# Recognizing the Helical Face of Rpo4 with a Nanobody

## The target and its site

The target is Rpo4, a DNA-directed RNA polymerase subunit from Thermoprotei; the sequence used may be one domain of it. In archaea, Rpo4 pairs with Rpo7 to form the stalk of the polymerase.

Target sequence: MSYEILEFHDVPAPIAKKLLEEFVSQISQRERIPDIIQSMLEYTKTISKCDSEKAEQLYTELKKMNLKEITIAMIINIRPKIVDELRTLLIFEDRIPDEEVLKEIIDLLDKYCPLET

The binder is a nanobody, which meets its target through three loops: CDR1, CDR2 and CDR3. Numbering runs sequentially along each chain, so it does not follow an antibody scheme.

Starting nanobody: QVQLVESGGGSVQAGGSLRLSCAASGNTSSLARMGWFRQGPGKEREGVASIFIVTGRTYYTDSVKGRFTISQDNAKNTIYLQMNSLKPEDTAMYFCAGSRNAYHPFSDPEYIDYWGRGTQVTVSS

Structure prediction before any mutation:
């Protein structure tokens, strides 16, 4: 079997976990899950800070901020707590959003990926 | 597309209060921010207040802070502007505004995707 990479996307860990689970669900009825895939599942479960469905909703809202996919993935994976931490994740952006937009991003994180209390 | 319909304008004495409403209809799930602009006689249209629809975070221009409150009822796709302690300089046509993208400053009318028809507010001395 031959293949090539036609396209890739920067995918946050909670969303990657869901995609891997769906893939495993499709193949586990017919064959053993490869060790590399099992390791990827364990890794994404370990680093995920957010429910997969909530992360998808958050991704949709962050796309409205006109952020690049890599920036959105970093935001969801790192889960910054304050604006100053968030600013460090904007290195690939052409322009830094106004502070009111940065505060909105933190509020979106609080809504969809709440910190444990 | 989204349609925005304002209501609640009128005349009031200085120091009085009014509450504006703006109902959104159509593809309202596309909206990221809504808010209010105003245009006084001989002046440019200026941003007054805005709200991020998903989180409810609000923003106000300095001249109305502490006097005006923006709020929303997402079940009705409606935002409100409670205007207290009104002054004659608040006299203007008030426009409901909506944007699909939260990236650009809401205060800049060039980045607003949807406008209401406006409702007149007149504050007499």
């Amino acid at each position: 079997m031959s293949y090539e990479i036609l396209e890739f996307h920067d995918v946050p860990a909670p969303i990657a976990k869901k995609l891997l689970e769906e893939f495993v669900s499709q193949i586990s009825q017919r064959e053993r899950i490869p060790d590399i895939i099992q390791s990827m599942l364990e890794y994404t479960k370990t680093i995920s800070k957010c429910d997969s469905e909530k992360a998808e909703q958050l991704y949709t809202e962050l796309k409205k901020m006109n952020l690049k996919e890599i920036t959105i993935a970093m935001i969801i994976n790192i889960r910054p707590k304050i604006v100053d931490e968030l600013r460090t994740l904007l290195i690939f952006e052409d322009r830094i959003p106004d502070e009111e937009v940065l505060k909105e991003i933190i509020d979106l994180l609080d809504k969809y990926c709440p910190l444990e209390t | 597309q989204v349609q925005l319909v304002e209501s609640g304008g009128g005349s009031v004495q200085a120091g009085g209060s009014l509450r504006l409403s703006c109902a959104a209809s159509g593809n309202t799930s596309s909206l990221a921010r809504m808010g209010w602009f105003r245009q006084g006689p001989g002046k440019e249209r200026e941003g007054v207040a805005s709200i991020f629809i998903v989180t409810g975070r609000t923003y106000y221009t300095d001249s109305v802070k502490g006097r005006f409150t923006i709020s929303q009822d997402n079940a009705k796709n409606t935002i409100y502007l409670q205007m207290n302690s009104l002054k004659p300089e608040d006299t203007a046509m008030y426009f409901c505004a909506g944007s699909r993208n939260a990236y650009h400053p809401f205060s800049d009318p060039e980045y607003i995707d949807y406008w209401g028809r406006g409702t007149q507010v007149t504050v007499s001395s």

The structures here are computed, and so are the effects on binding, which are best read as reasonable guesses by a prediction model, not as measurements.

The site on Rpo4 combines helices with a connecting loop. Its helical part includes E61, K64 and M65, then a stretch from E100 to Y112. The loop part includes N66, L67 and the segment from R95 to D98. Acidic and basic side chains alternate with greasy patches, so a binder must match charges and also cover M65, L67, P97 and L108.

In the starting model, CDR2 lay along the later helix. F52 packed on E104, T55 hydrogen-bonded to E104, R57 paired with D107, and V54 rested on E61, L108, K111 and Y112. Y59 packed on E100, and R33 in CDR1 formed a salt bridge with the same residue. In CDR3, A102 and Y103 met K64, M65, N66, R95 and P97.

## The CDR3 tyrosine and the edge of CDR1

The first mutant carried Y103V, in CDR3. The swap was predicted to be tolerated, with no real change in the ranking. Y103 had packed on the target's M65, N66 and P97, and its side chain had hydrogen-bonded to the backbone of R95. V103 kept only the N66 contact, while A32 in CDR1 gained packing on K64. The lost contacts would suggest a penalty, so they do not explain the even result. The starting nanobody remained the best design so far.

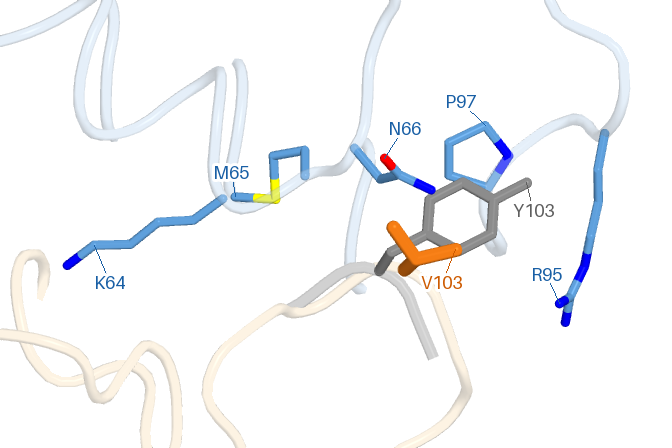
Close-up of Y103V, with the old side chain in gray, the new one in orange and target residues K64, M65, N66, R95 and P97 in blue. Each close-up shows one of several predicted models, with close polar atoms joined by dashes; some don't hold up in repeat predictions, and the text doesn't count them.

Next came S30E, in CDR1. By the score this mutant was neither superior nor inferior to the best design so far, which was kept. S30 had made no lasting contact with Rpo4, and E30 came only marginally near K64. Opposite charges could attract there, but the approach was probably too slight to matter. Y103 also gained packing on R95, without a visible benefit in the ranking.

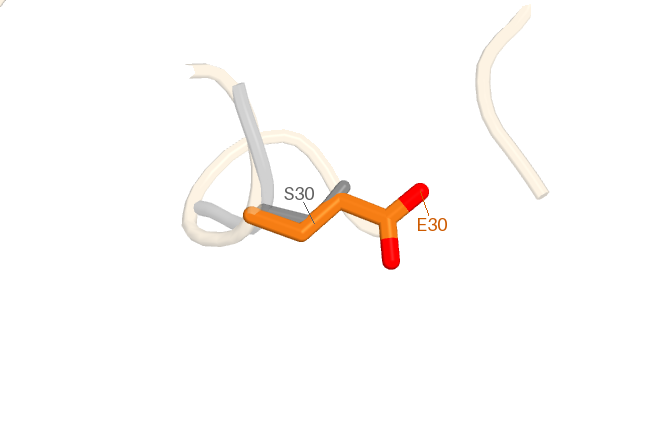
Close-up of S30E, where no target residue is close enough to be drawn.

## The CDR3 tip facing R95, D98 and E100

The following mutant replaced a histidine with the smallest residue, H104G. The swap was predicted to be advantageous, a plain gain, and G104 was carried forward. H104 had no lasting partner on the target, whereas G104 lightly touched D98, E100 and V101. Nearby, the backbone of F106 gained a hydrogen bond to E100. A likely reason is that glycine, small and flexible, let the loop settle closer to Rpo4.

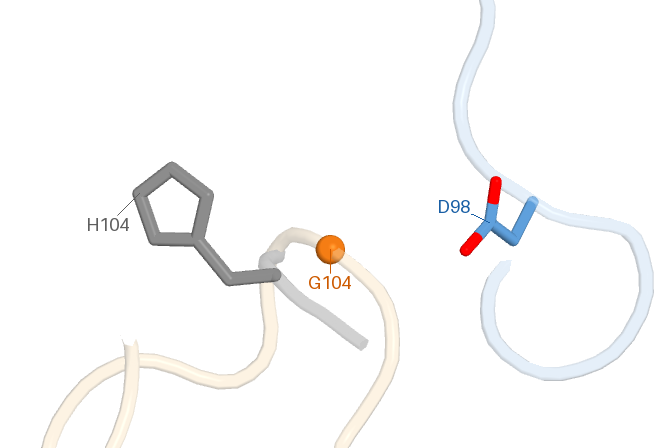
Close-up of H104G beside target residue D98.

A102L then enlarged a small CDR3 side chain on the G104 background. Predicted affinity fell sharply, and the best design so far stood. A102 had packed on M65 while its backbone hydrogen-bonded with that of K64. The model gave no reliable placement for the leucine mutant, so its contacts cannot be compared. Leucine's extra bulk may simply have been too much for a position held this close to the target.

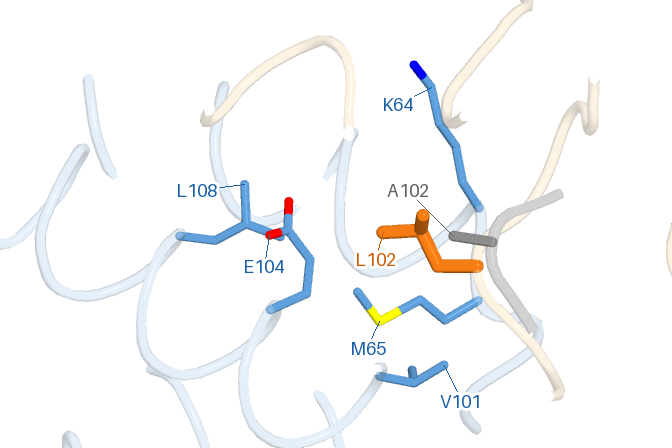
Close-up of A102L, with target residues K64, M65, V101, E104 and L108.

Two swaps came together in the next mutant, R33A in CDR1 and P105Y in CDR3. The pair was predicted to diminish binding, a plain loss, and neither was kept. R33 had formed a salt bridge with E100, which the uncharged A33 could not replace. P105 had packed on D98, but Y105 found no stable partner. Two hydrogen bonds to E100 also vanished, one from the side chain of Y59 to the target's backbone and one from the backbone of F106. Because the swaps were made together, the loss cannot be divided between them.

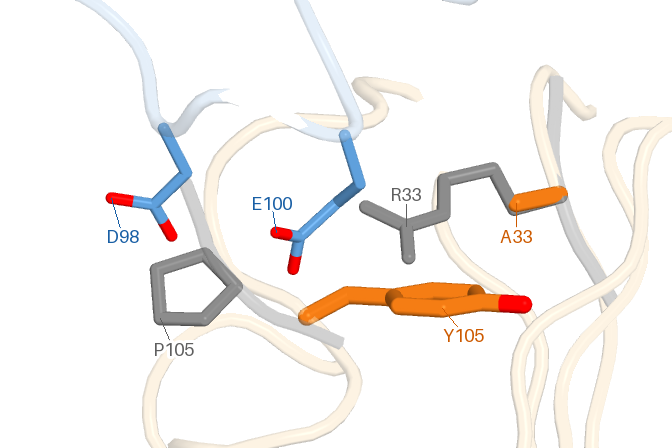
Close-up of R33A/P105Y, with target residues D98 and E100.

G104D put an acidic side chain at the position that had just become glycine. This mutant was superior by the score, a plain improvement, and D104 was carried forward in place of G104. The light touches of G104 on D98, E100 and V101 gave way to a salt bridge between D104 and the target's R95. N101 now packed on M65, and Y103 reached L67. In exchange, the Y59 hydrogen bond to E100, the A102 backbone bond with K64 and the Y103 contact with N66 were lost. The new pairing of opposite charges probably outweighed these losses.

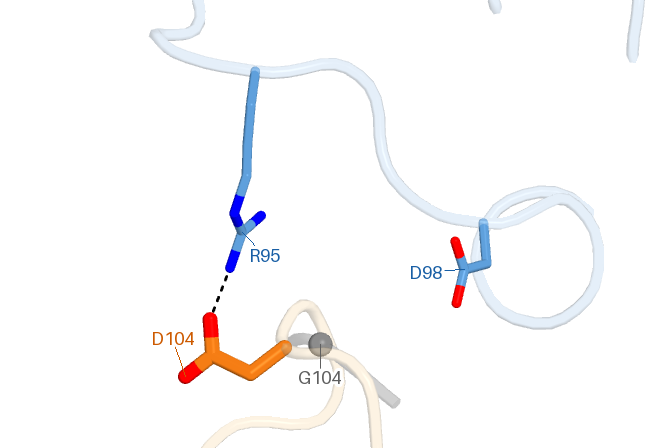
Close-up of G104D, with target residues R95 and D98.

## CDR2 against the helix, with CDR3 alongside

The next mutant joined a CDR2 swap to a CDR3 swap, V54R/F106V. Together they were predicted to boost binding, again by a plain margin, and both entered the best design so far. V54 had packed on E61, L108 and K111. R54 kept E61 and L108, touched Y112, and added a salt bridge with E61 and a backbone hydrogen bond to K111, although its positive charge lay near that of K64. F106 had only grazed E100, whereas V106 packed on it and made a backbone hydrogen bond to D98. Y103 gained a backbone hydrogen bond to R95 and packing on I105, while R33 lost its salt bridge with E100. The new charge pair and the closer fit of the smaller valine may both have helped, but this mutant does not separate them.

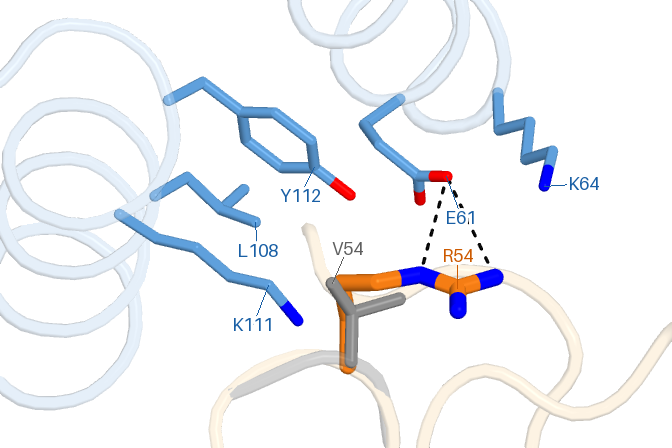
Close-up of the V54R swap, with target residues E61, K64, L108, K111 and Y112.

## The CDR3 core over M65, L67 and P97

Y103F/P105R altered two neighboring CDR3 positions. The combination was predicted to be severely damaging, and the best design so far was unchanged. By this stage Y103 packed on M65, L67, R95, P97, V101 and I105, and both its side chain and its backbone hydrogen-bonded to R95. P105 merely brushed R95 and D98. No dependable pose emerged for the mutant, so the contacts cannot show what failed. Placing a positive arginine near R95 is one plausible problem, but the pair leaves the blame undivided.

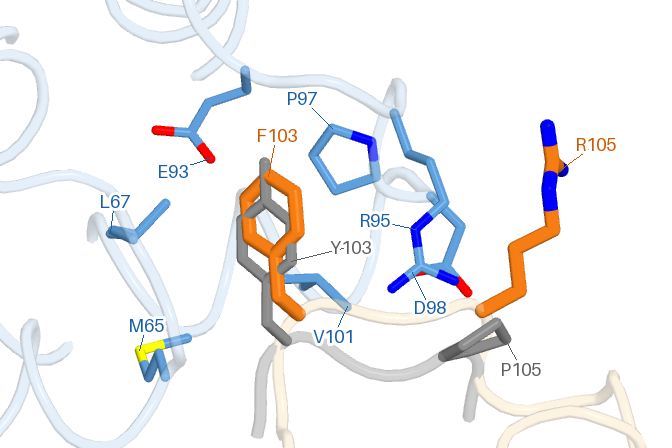
Close-up of Y103F/P105R, with target residues M65, L67, E93, R95, P97, D98 and V101.

Y103F was then modelled alone. It was inferior by the score, a plain loss but a smaller one than that of the pair, and Y103 stayed. F103 still packed on M65, L67, R95, P97 and V101. Missing were the contact with I105 and both hydrogen bonds to R95. Phenylalanine keeps the aromatic ring but has no hydroxyl, which probably accounts for the lost side-chain bond and part of the penalty.

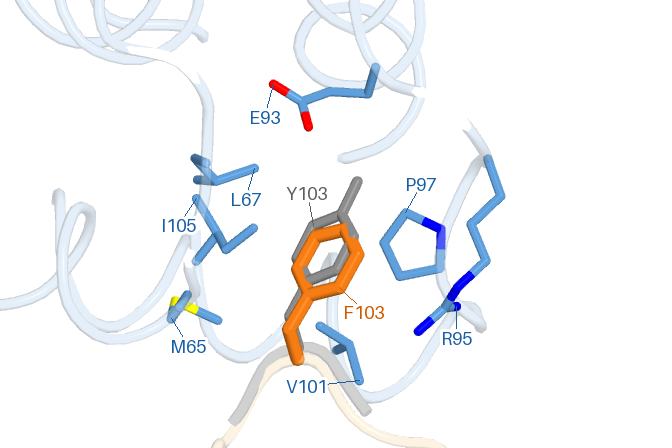
Close-up of Y103F, with target residues M65, L67, E93, R95, P97, V101 and I105.

N101K introduced a long, positive side chain two positions earlier. Predicted affinity fell by a large margin, so N101 was retained. N101 had packed on M65, but K101 held no stable contact. Y103 also lost its backbone hydrogen bond to R95 and its packing on I105. A charged lysine was probably a poor match for the greasy M65.

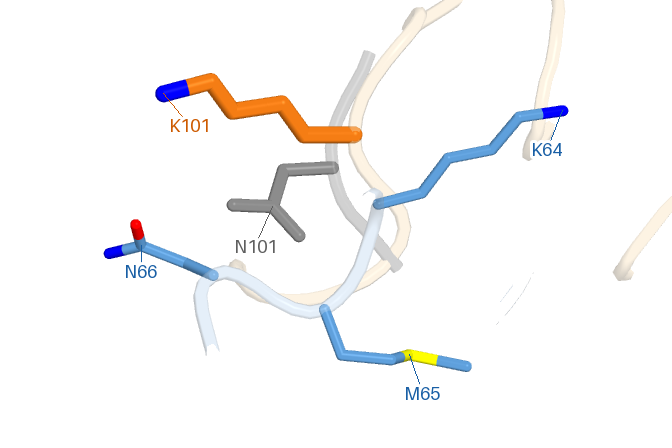
Close-up of N101K, with target residues K64, M65 and N66.

## CDR2 charges along the later helix

R57E reversed the charge of a CDR2 residue. The swap was predicted to be highly damaging, and R57 remained. R57 had packed on K103, E104 and D107 and formed a salt bridge with D107. The mutant had no trustworthy pose, so its contacts are unknown. Glutamate would be expected to repel D107 where arginine had attracted it, which fits the size of the fall.

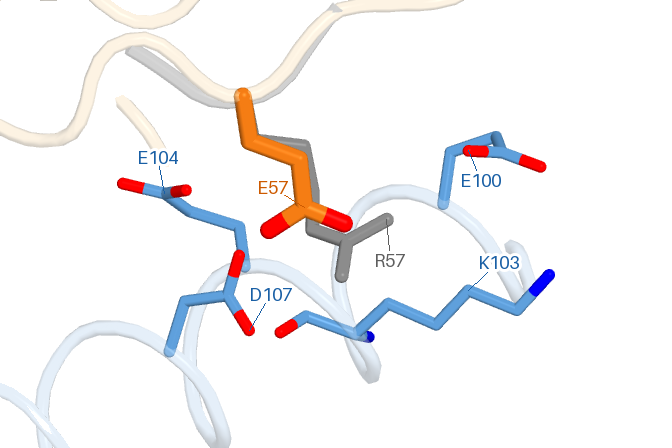
Close-up of R57E laid onto the earlier design's pose, with target residues E100, K103, E104 and D107.

R54V/Y103F returned valine to CDR2 and put phenylalanine in CDR3. The pair was far inferior by the score, and neither swap was adopted. V54 kept its packing on E61, L108 and Y112, regained K111 and retained the backbone hydrogen bond there, but the salt bridge with E61 was gone. F103 lost the same contacts as it had alone. Since Y103F by itself cost less, V54 probably added to the loss, which suggests that R54's charge was useful, at least alongside F103.

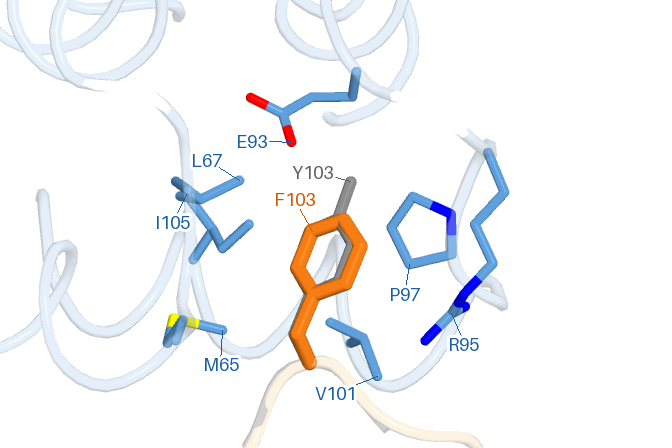
Close-up of the Y103F swap in the R54V/Y103F mutant, with target residues M65, L67, E93, R95, P97, V101 and I105.

## The CDR3 stretch from N101 to V106

V106F restored the original phenylalanine while leaving R54 in place. This single swap was predicted to diminish binding strongly, and V106 was kept. V106 had packed on E100 and made a backbone hydrogen bond to D98, whereas F106 only skimmed E100. N101 also lost M65, and Y103 lost its backbone bond to R95 and its packing on V101. The bulkier ring probably fitted less well and disturbed its neighbors. With R54 present, then, valine was clearly favored here.

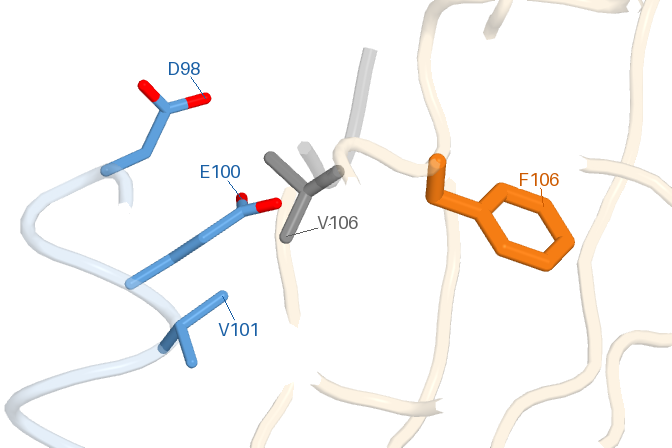
Close-up of V106F, with target residues D98, E100 and V101.

N101K/Y103F joined two swaps already seen singly. The mutant was predicted to be badly damaging, and the best design so far held. K101 now packed on K64 and N66 instead of M65, while F103 had no lasting contact at all. The salt bridge between D104 and R95 disappeared, as did the V106 backbone bond to D98. New contacts gathered around K64: backbone hydrogen bonds from S29 and A102, and packing from A32. They did not make up for the loss. Lysine beside K64 brings like charges together, a likely handicap, though the pair cannot show each swap's share.

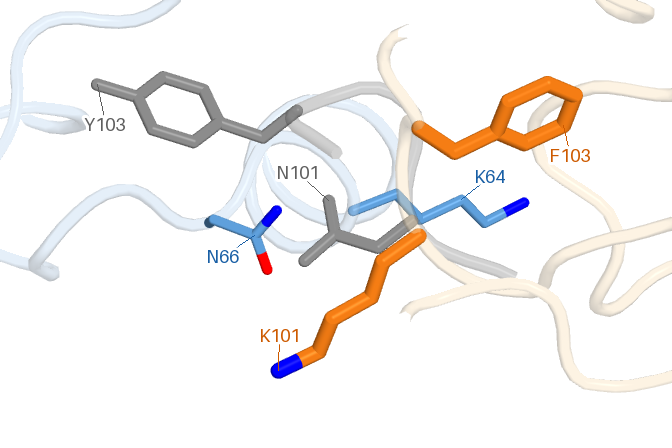
Close-up of N101K/Y103F with the old binder laid onto the new pose, showing target residues K64 and N66.

Y103Q exchanged the tyrosine for a polar, non-aromatic residue. Predicted affinity dropped steeply, and Y103 stayed. Q103 packed on M65 and P97 and hydrogen-bonded to R95 and to the backbone of M65, but it no longer covered L67, V101 or I105. N101 lost M65, D104 lost R95, and V106 lost D98. S29 and A32 gained contacts with K64, and R33 regained its salt bridge with E100. Glutamine can hydrogen-bond, but it probably could not replace an aromatic ring over greasy neighbors.

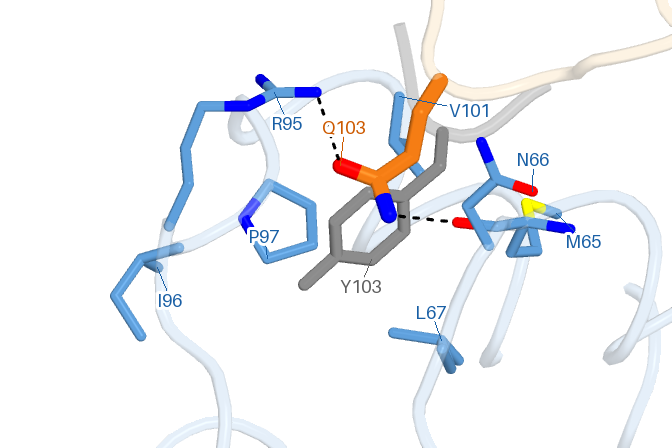
Close-up of Y103Q, with target residues M65, N66, L67, R95, I96, P97 and V101.

P105R tested the arginine without any change at 103. On its own it was predicted to be severely damaging, and P105 was retained. The proline had only lightly touched R95 and D98, while R105 brought its positive charge close to that of R95. N101 lost M65, and Y103 lost its backbone bond to R95 and its contact with V101. A102 regained its backbone bond with K64, without rescuing the ranking. Repulsion between the two arginines is the likeliest reason.

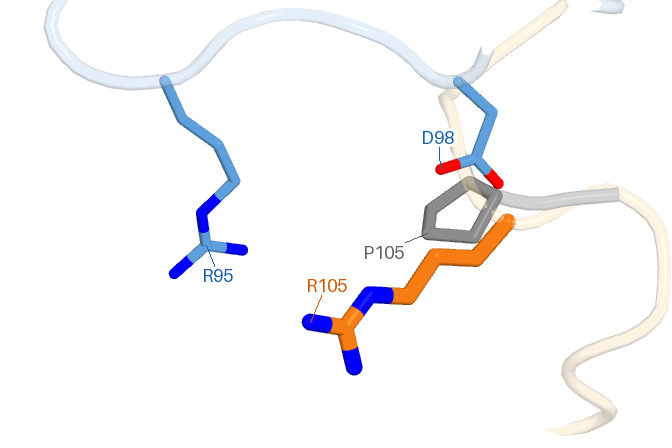
Close-up of P105R, with target residues R95 and D98.

## CDR2 position 54 beside E61

R54Y replaced the CDR2 arginine with an aromatic residue. The swap was predicted to be strongly damaging, and R54 was kept. R54 had paired with E61, packed on L108 and Y112, and hydrogen-bonded to K111 through its backbone. The model offered no reliable pose for Y54, so the contacts cannot settle the cause. Tyrosine carries no positive charge to pair with E61, which may be part of it.

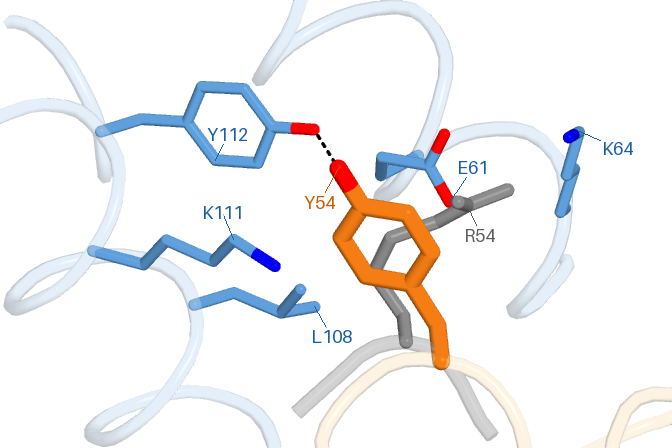
Close-up of R54Y, with target residues E61, K64, L108, K111 and Y112.

## The final design

The overall best was the V54R/H104D/F106V mutant of the starting nanobody, with D104 reached by way of glycine. It ranked far above the start, and its predicted interface was confident.

Final nanobody: QVQLVESGGGSVQAGGSLRLSCAASGNTSSLARMGWFRQGPGKEREGVASIFIRTGRTYYTDSVKGRFTISQDNAKNTIYLQMNSLKPEDTAMYFCAGSRNAYDPVSDPEYIDYWGRGTQVTVSS

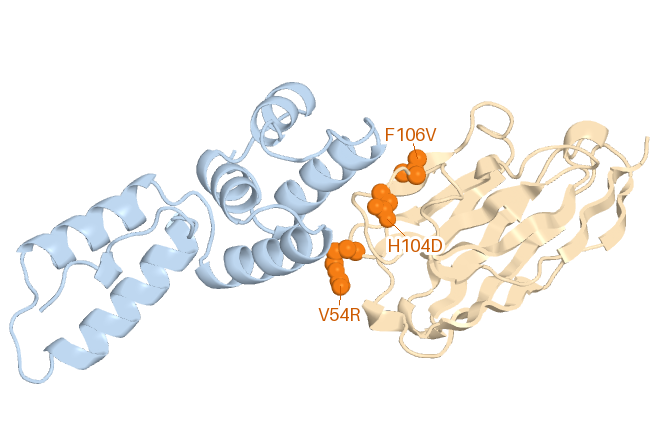
The whole final complex, with the target in pale blue, the binder in pale orange and the side chains that differ from the start shown as orange spheres.

## What this target wants from a binder

The predictions favor a CDR2 that matches the charges of the helices. Position 57 favored arginine, near D107, and glutamate there was heavily penalized. Position 54 also favored arginine, near E61. Tyrosine ranked far lower, and the case against valine is less direct because it was never changed alone. F52, T55 and Y59 kept contacts with E104, D107, L108 and E100, but they were never varied, so their importance is untested.

In CDR3, the predictions favor a tyrosine at 103, able both to cover the greasy patch around M65, L67 and P97 and to hydrogen-bond to R95. Once the loop had settled there, phenylalanine was worse and glutamine far worse. Valine was tolerated, but only in the starting design, where the tyrosine made fewer contacts. Position 104 favored aspartate, which paired with R95, over glycine, and glycine over histidine. Position 106 favored valine over phenylalanine once R54 was present.

Around these residues, the predictions favor restraint: a small alanine at 102, asparagine at 101 and proline at 105. Leucine at 102 and lysine at 101 were costly, as was arginine at 105, close to R95. Position 30 mattered little when glutamate was tried. The role of R33 stayed unclear, since its removal was tested only together with P105Y, and the final model lacked its salt bridge with E100.

Overall, the predictions favor opposite charges facing E61, R95 and D107, an aromatic residue with a hydroxyl over the M65 patch, and compact neighbors that let CDR3 sit close. They disfavor extra positive charge near K64 or R95 unless, like R54, it has an acidic partner of its own.